Nanobody substitutions against a HEAT repeat protein

The target, a HEAT repeat domain-containing protein from Nitrospirota, presents helical leucine, isoleucine and alanine side chains amid acidic and basic residues and a polar N-terminal segment. A binder has to cover the nonpolar surface without stranding the neighbouring charges away from water. All structures and binding outcomes here are predictions, and none has been tested by experiment.

Target sequence: MKRFQDMETFTDEDVEAAIVRNEPDELHLVPLIVALASSDRSFAETVCIRLVSHLDGKVRGNAVTSLGHLARRFRILDSALVRPVIERALLDPDEYVRASAKSAADEIHQFLHWDIAGHIYG

Starting nanobody (VHH): QVQLQESGGGLVQAGGSLRLSCAASGSVTDDAFMGWYRQAPGKQREFVAISIEGRLFYAGSVKGRFTISRDNAKNTVYLQMNSLEPEDTAVYYCNVLIGFPEYWGQGTQVTVSA

Folding the sequences together gives this model.
């Protein structure tokens, strides 16, 4: 049986260190973890916003997806910051990022009742 | 569609152990994120542990005491809870994330007496 290693708990310092290391195969997990695990919406939102313009499409896409998770968990986001991010991501050259943006737009619509320009809701 | 059923909760004395199970029915892929959250009376639901892409993450308050594991053949995630404290008293919820939407179980009560 293959044993999974226990992961470290994350602190604000662990998140900052991962951003500084800037290794996409680790960094792409950071927005997901903060959005799913943090009790501090403002911190988690800030981390996601910092990463939505990353050169790596998986890092960028996971940051966009994670904004949807924050909408679901906390029922509030900063509209002025988040709307333009999702709108730009819907037009991203990377297919993964576009799919992430569609998912986030659906979650934001469901839980915050925002309509994101450029997205068709069912 | 995914349905989740938690089990294994109960009453235990401080210092004791419990093992929670969450069986998922329906189409759950091996790459789904599976985890545990808990909610004590009068408090917000909080993160306990999660498996994301083969990596395990824990809340600081449970690190070293709780262990999450997953049996993909049975679509089941487990939470081994050791050295339980009264502050661990809560309803524990299983969570599965397969993109959107997210799925939750109905919860299982864990009560730790002094």
């Amino acid at each position: 049986m293959k044993r999974f290693q226990d992961m470290e708990t994350f602190t604000d310092e662990d998140v900052e260190a991962a951003i500084v290391r800037n290794e996409p195969d680790e960094l792409h997990l950071v927005p997901l973890i903060v959005a799913l695990a943090s009790s501090d919406r403002s911190f988690a939102e800030t981390v996601c916003i910092r990463l939505v313009s990353h050169l790596d499409g998986k890092v960028r896409g996971n940051a966009v997806t994670s904004l949807g998770h924050l909408a679901r968990r906390f029922r509030i986001l900063d509209s002025a910051l988040v709307r333009p991010v999702i709108e730009r991501a819907l037009l991203d050259p990377d297919e993964y990022v576009r799919a992430s943006a569609k998912s986030a737009a659906d979650e934001i619509h469901q839980f915050l009742h925002w309509d994101i320009a450029g997205h068709i809701y069912g | 569609q995914v349905q989740l059923q938690e089990s294994g909760g109960g009453l235990v004395q401080a210092g004791g152990s419990l093992r929670l199970s969450c069986a998922a029915s329906g189409s759950v892929t091996d790459d789904a994120f599976m985890g545990w959250y808990r909610q004590a009376p009068g408090k917000q639901r909080e993160f306990v542990a999660i498996s994301i892409e083969g990596r395990l993450f824990y809340a600081g308050s449970v690190k070293g005491r709780f262990t999450i594991s997953r049996d993909n053949a049975k679509n089941t995630v487990y939470l081994q809870m050791n050295s339980l404290e009264p502050e661990d008293t809560a309803v524990y919820y299983c969570n599965v994330l397969i993109g959107f939407p997210e799925y939750w179980g109905q919860g299982t009560q864990v009560t730790v007496s002094a």

Numbering runs sequentially along each chain, without an antibody scheme. Substitutions are always in the nanobody, and target residues are marked as such. Each mutant is built on and compared with the baseline, the best design up to that point, beginning with the starting nanobody.

Mutant 1. I52K is predicted to bind far worse. In the baseline, I52 of CDR2 rests against target I33, one hydrocarbon side chain on another. With lysine there is no reliable model of the complex. A likely reason is that the ammonium group must give up water beside a surface that offers it no compensating charge.

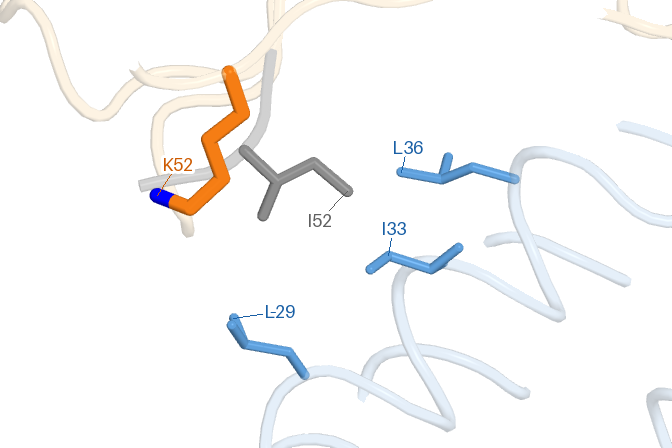
I52K near target L29, I33 and L36, with the old side chain gray, the new one orange and target residues blue. Throughout, dashed lines are the polar contacts of just the one model drawn; only those that persist from model to model count as bonds in the text.

Mutant 2. F57V ranks worse. F57, also in CDR2, lays its ring against target I33, and the valine mutant yields no dependable pose. Valine is still hydrophobic but much shorter, which suggests that nonpolar character alone is insufficient and that the position needs the reach or flat face of the ring.

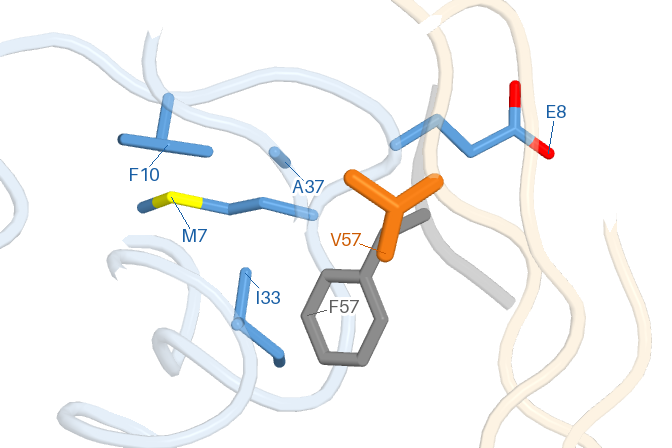
F57V with target M7, E8, F10, I33 and A37.

Mutant 3. F33I is predicted to bind better. The CDR1 phenylalanine touches target L32, whereas the isoleucine meets target L36. CDR2 gains contacts too: I52 reaches target L32, E53 lies against target L29, and R55 forms a salt bridge with target D6. The smaller side chain may let the neighbouring loop settle closer to the helix. F33I enters the baseline.

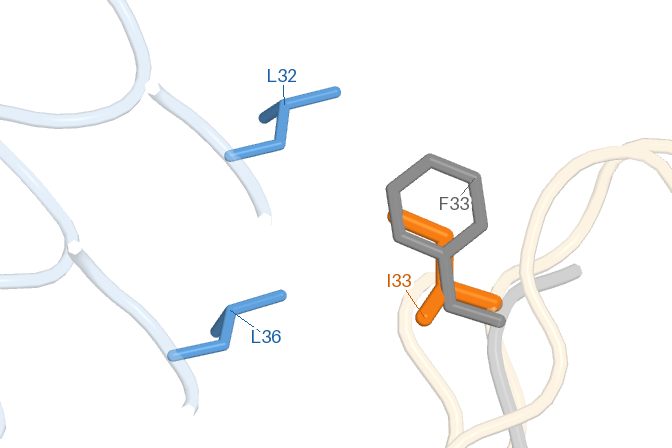
F33I beside target L32 and L36.

Mutant 4. I52G ranks far worse. I52 now covers both target L32 and I33, and without its side chain the nanobody cannot be placed with confidence. Glycine probably leaves a cavity and loosens the loop. Taken with the lysine result, this points to a need for nonpolar bulk at position 52.

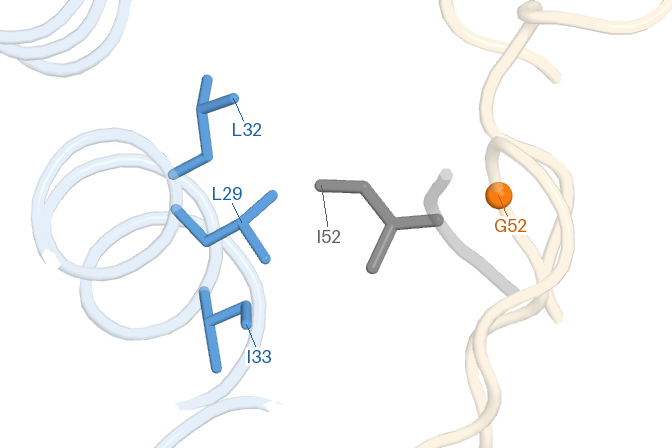
I52G laid onto the earlier design's pose, with target L29, L32 and I33.

Mutant 5. I33L is predicted to bind far worse. The nanobody's I33 sits against target L36, but its isomer gives no trustworthy complex. Size and hydrophobicity hardly change, so shape is the probable cause. Isoleucine branches at the beta carbon and leucine one carbon farther out, which alters both the space filled and the backbone geometry preferred.

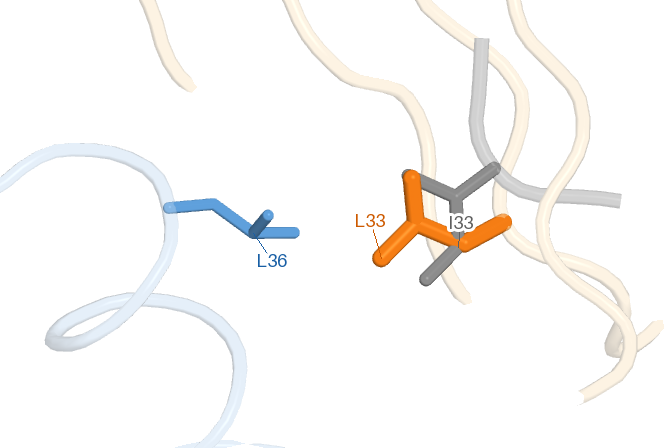
I33L next to target L36.

Mutant 6. E53I + L56I + F57Y ranks far worse. In the baseline, E53 hydrogen-bonds to target H28 and touches target L29, L56 only grazes target M7 and E8, and F57 nestles among target F4, Q5, M7, E8 and I33. The mutant has no well-defined pose. Losing the hydrogen bond or adding a hydroxyl to the enclosed ring could each be costly, but this mutant cannot separate the effects.

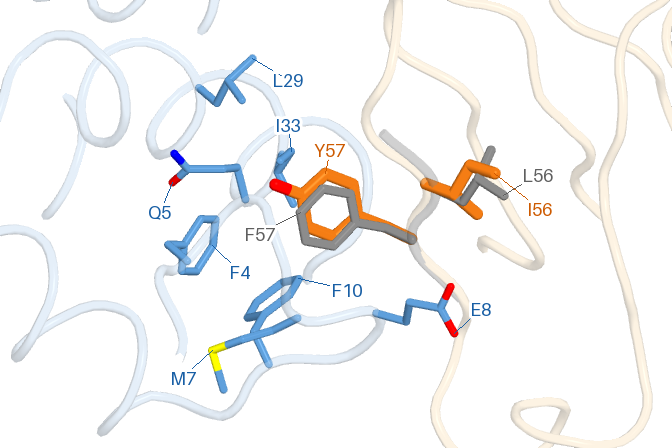
F57Y and L56I laid onto the earlier design's pose, with target F4, Q5, M7, E8, F10, L29 and I33.

Mutant 7. I50T is predicted to bind far worse. I50 in CDR2 presses against target L36, while threonine only brushes target I33. E53 also loses target L29 and F57 loses target E8, although F100 picks up target Q110. Threonine keeps the beta branch but is shorter and polar, so it probably leaves the hydrophobic helix face poorly covered.

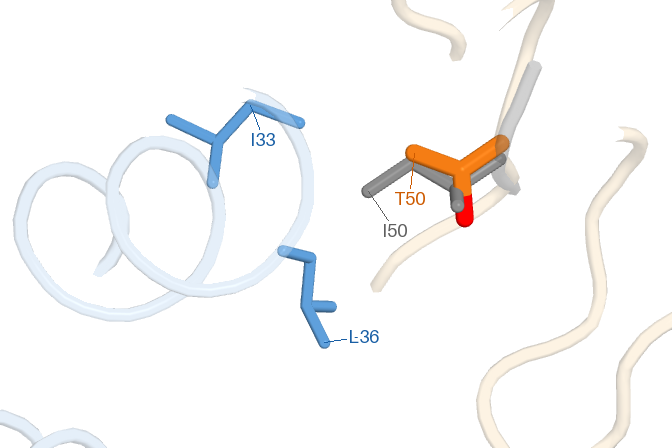
I50T with target I33 and L36.

Mutant 8. L56P + L97F + F100G ranks far worse. L97 of CDR3 lies against target L36 and H69 in the baseline, while L56 and F100 make only glancing contacts, the latter with target S103 and D106. No credible pose emerges for the mutant. A ring at 97 may crowd the helices, and proline and glycine may disturb their loops, but the responsible change is unknown.

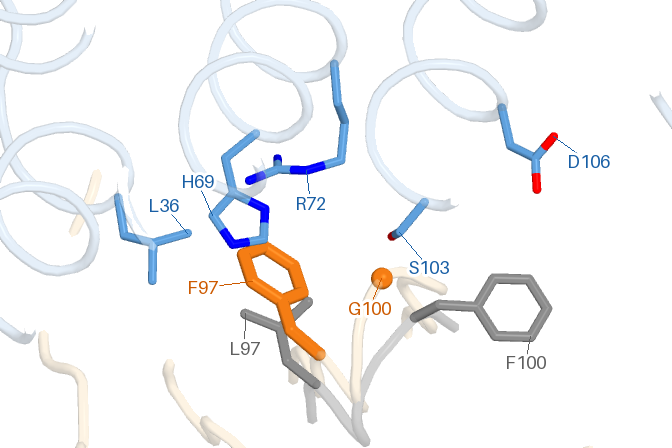
L97F and F100G with target L36, H69, R72, S103 and D106.

Mutant 9. F57Y is predicted to bind worse. Tyrosine keeps the contacts with target F4, M7, E8 and I33 but loses target Q5. Its hydroxyl gains no evident hydrogen bond and may be awkward in a space that fits phenylalanine. The drop is smaller than in mutant 6, suggesting that E53I, L56I or both add to the penalty there.

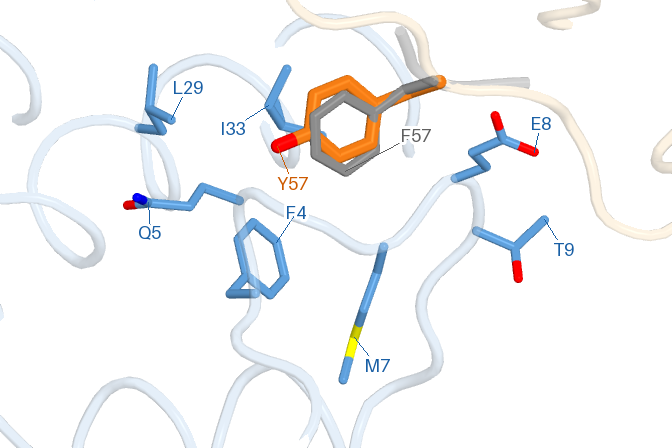
F57Y among target F4, Q5, M7, E8, T9, L29 and I33.

Mutant 10. E53D + L56G + F100D ranks worse. The shorter D53 stays against target L29 but no longer hydrogen-bonds to target H28. G56 remains marginal, and framework K63 loses its contact with target E8. D100 gains a hydrogen bond to target S103, yet brings a negative charge close to target D106. That repulsion and the lost bond at 53 are both plausible costs.

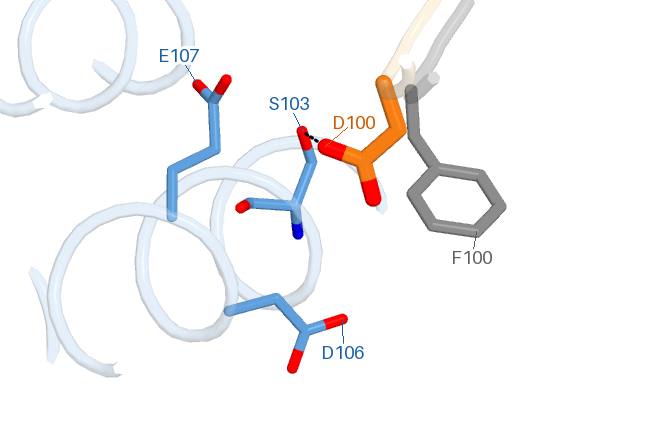
F100D near target S103, D106 and E107.

Mutant 11. I33Y + E53Q + A59D is predicted to bind worse. Y33 spans target L32 and L36, where the isoleucine meets only L36. Q53 keeps target L29 but drops the hydrogen bond to target H28, and position 59 just skims target T9 before and after. The broader contact at 33 does not bring an overall gain. This agrees with the earlier preference for isoleucine over phenylalanine, though tyrosine is not tested alone.

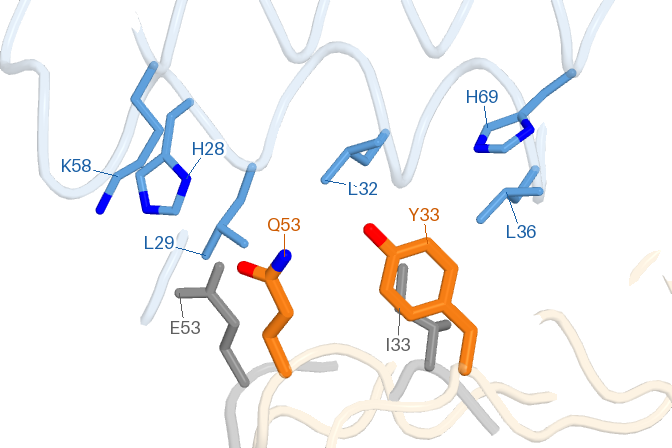
E53Q and I33Y with target H28, L29, L32, L36, K58 and H69.

Mutant 12. R55H ranks far better. R55 in CDR2 touches target Q5 and forms a salt bridge with target D6. Histidine gives up the bridge, keeps Q5 and reaches target L29, which E53 releases. Y58 also gains a backbone hydrogen bond to target T9. The compact ring may seat CDR2 more snugly along the N-terminal segment, outweighing an ion pair that water would weaken. R55H joins the baseline.

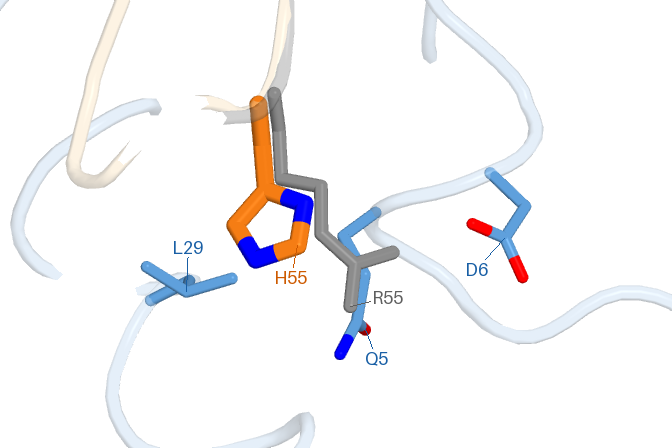
R55H with target Q5, D6 and L29.

Mutant 13. L56N + I98Q + E102R is predicted to bind better. Position 56 remains peripheral, and 98 has no lasting target contact in either form. At 102 in CDR3, glutamate pairs with target R72. Arginine instead forms a salt bridge with target E107 and a backbone hydrogen bond to target Q110, while still lying against R72 despite their like charges.

Elsewhere, Y37 gains target R73, and I52 and E53 gain target L29 as H55 leaves it. E53 loses its hydrogen bond to target H28 and a salt bridge to target K58. The new contacts make E102R the likeliest contributor, but it is not isolated. All three substitutions pass into the baseline.

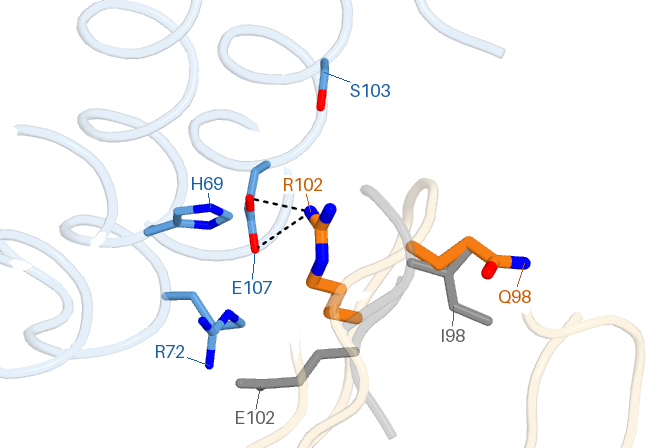
E102R and I98Q with target H69, R72, S103 and E107.

Mutant 14. F57L + F100L + R102H ranks far worse. F57 contacts target F4, Q5, E8, T9, F10 and I33, of which leucine retains only F10. F100 lies along target D106, E107 and Q110, whereas L100 meets target S103 and D106. H102 holds none of the arginine's contacts, and the nanobody shifts on the target. Weakening CDR2 and CDR3 together probably explains the size of the loss.

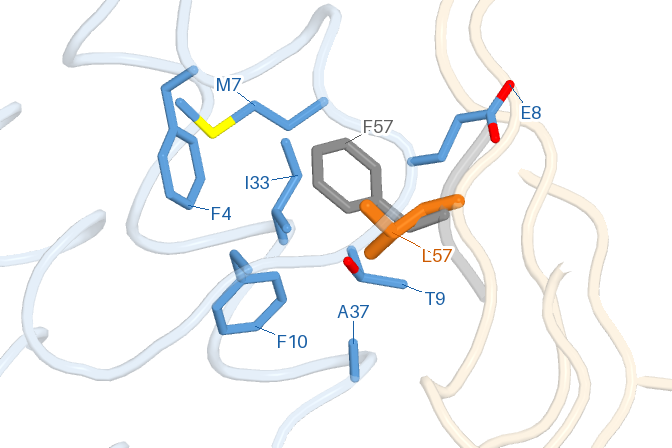
F57L with target F4, M7, E8, T9, F10, I33 and A37.

Mutant 15. Y58S is predicted to bind worse. Y58 in CDR2 makes a backbone-to-backbone hydrogen bond with target E8 and also rests against that residue. Serine preserves the bond but loses the packing, while F57 gains target M7. The small polar side chain may give this stretch of backbone less support.

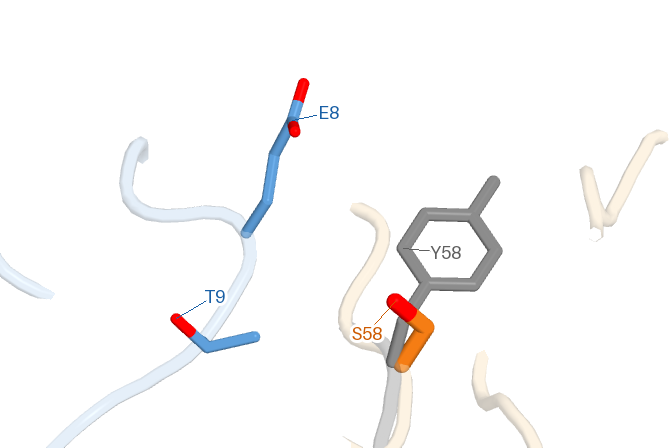
Y58S beside target E8 and T9.

Mutant 16. Y58I ranks about the same, and the baseline keeps tyrosine. Like serine, isoleucine retains the backbone bond to target E8 and loses the packing, and F57 again gains target M7. The contacts therefore do not explain why the two mutants differ. Tyrosine and isoleucine are both bulky and favor extended backbones, which may matter more than touching E8.

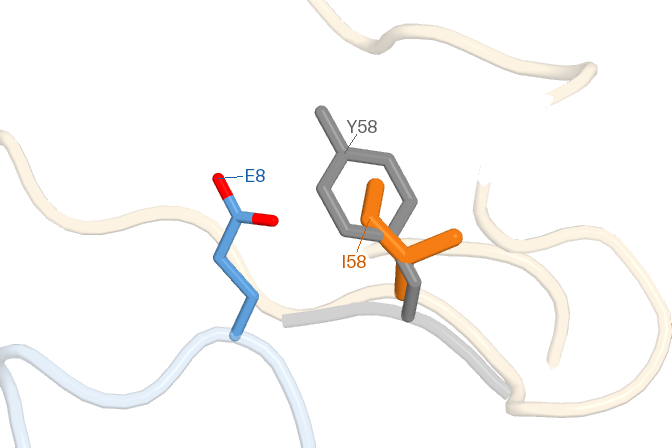
Y58I beside target E8.

Mutant 17. E53W is predicted to bind far worse. By now E53 only rests against target L29, yet tryptophan leaves the complex without a convincing pose. The indole may be too large for this edge of the site, and it removes a negative charge near target H28 and K58.

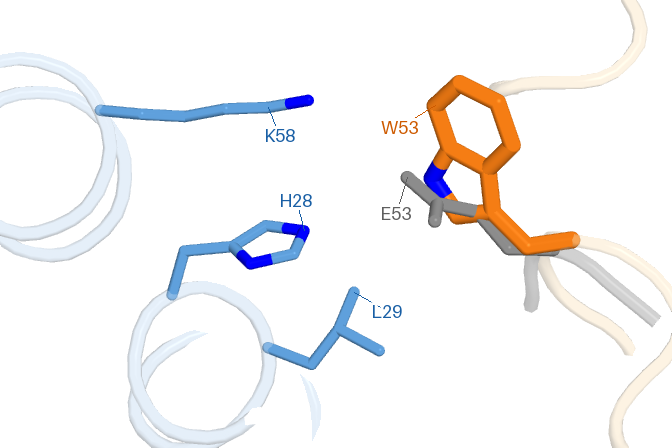
E53W laid onto the earlier design's pose, with target H28, L29 and K58.

The best design overall is mutant 13, which carries F33I + R55H + L56N + I98Q + E102R. It ranks far better than the starting nanobody, and its interface is modelled with confidence.

Final nanobody: QVQLQESGGGLVQAGGSLRLSCAASGSVTDDAIMGWYRQAPGKQREFVAISIEGHNFYAGSVKGRFTISRDNAKNTVYLQMNSLEPEDTAVYYCNVLQGFPRYWGQGTQVTVSA

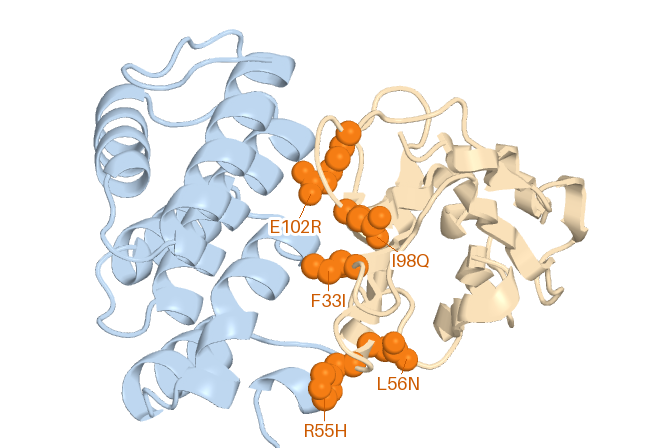
The whole final complex, with the target pale blue, the nanobody pale orange and side chains that differ from the start as orange spheres.

The predictions favor closely fitted hydrocarbon over target L29, L32, I33 and L36, supplied by nanobody I33, I50 and I52. Leucine or phenylalanine at 33, threonine at 50, and lysine or glycine at 52 all rank lower. L97, framework F47 and Y37 extend this surface over target L36 and A37, with Y37 hydrogen-bonding to the L36 backbone, though none is varied alone.

Along the target's N-terminal segment, the models prefer phenylalanine at 57 to smaller aliphatic residues or tyrosine. They favor histidine at 55, which hydrogen-bonds to target D6 and the Q5 backbone in the final complex. Position 58 pairs its backbone with target E8 and accepts tyrosine or isoleucine more readily than serine. Every mutant that replaces E53 ranks lower, although only tryptophan is tested singly.

On the charged helices, the best-ranked arrangement puts F100 along target D106, E107 and Q110, R102 against target E107, and N95 in a hydrogen bond with target R72. The support for positions 100 and 102 comes from combined substitutions, as does the caution against an acid beside target D106. Overall, the predictions favor a precise nonpolar fit at the centre, with polar and charged groups kept to the rim.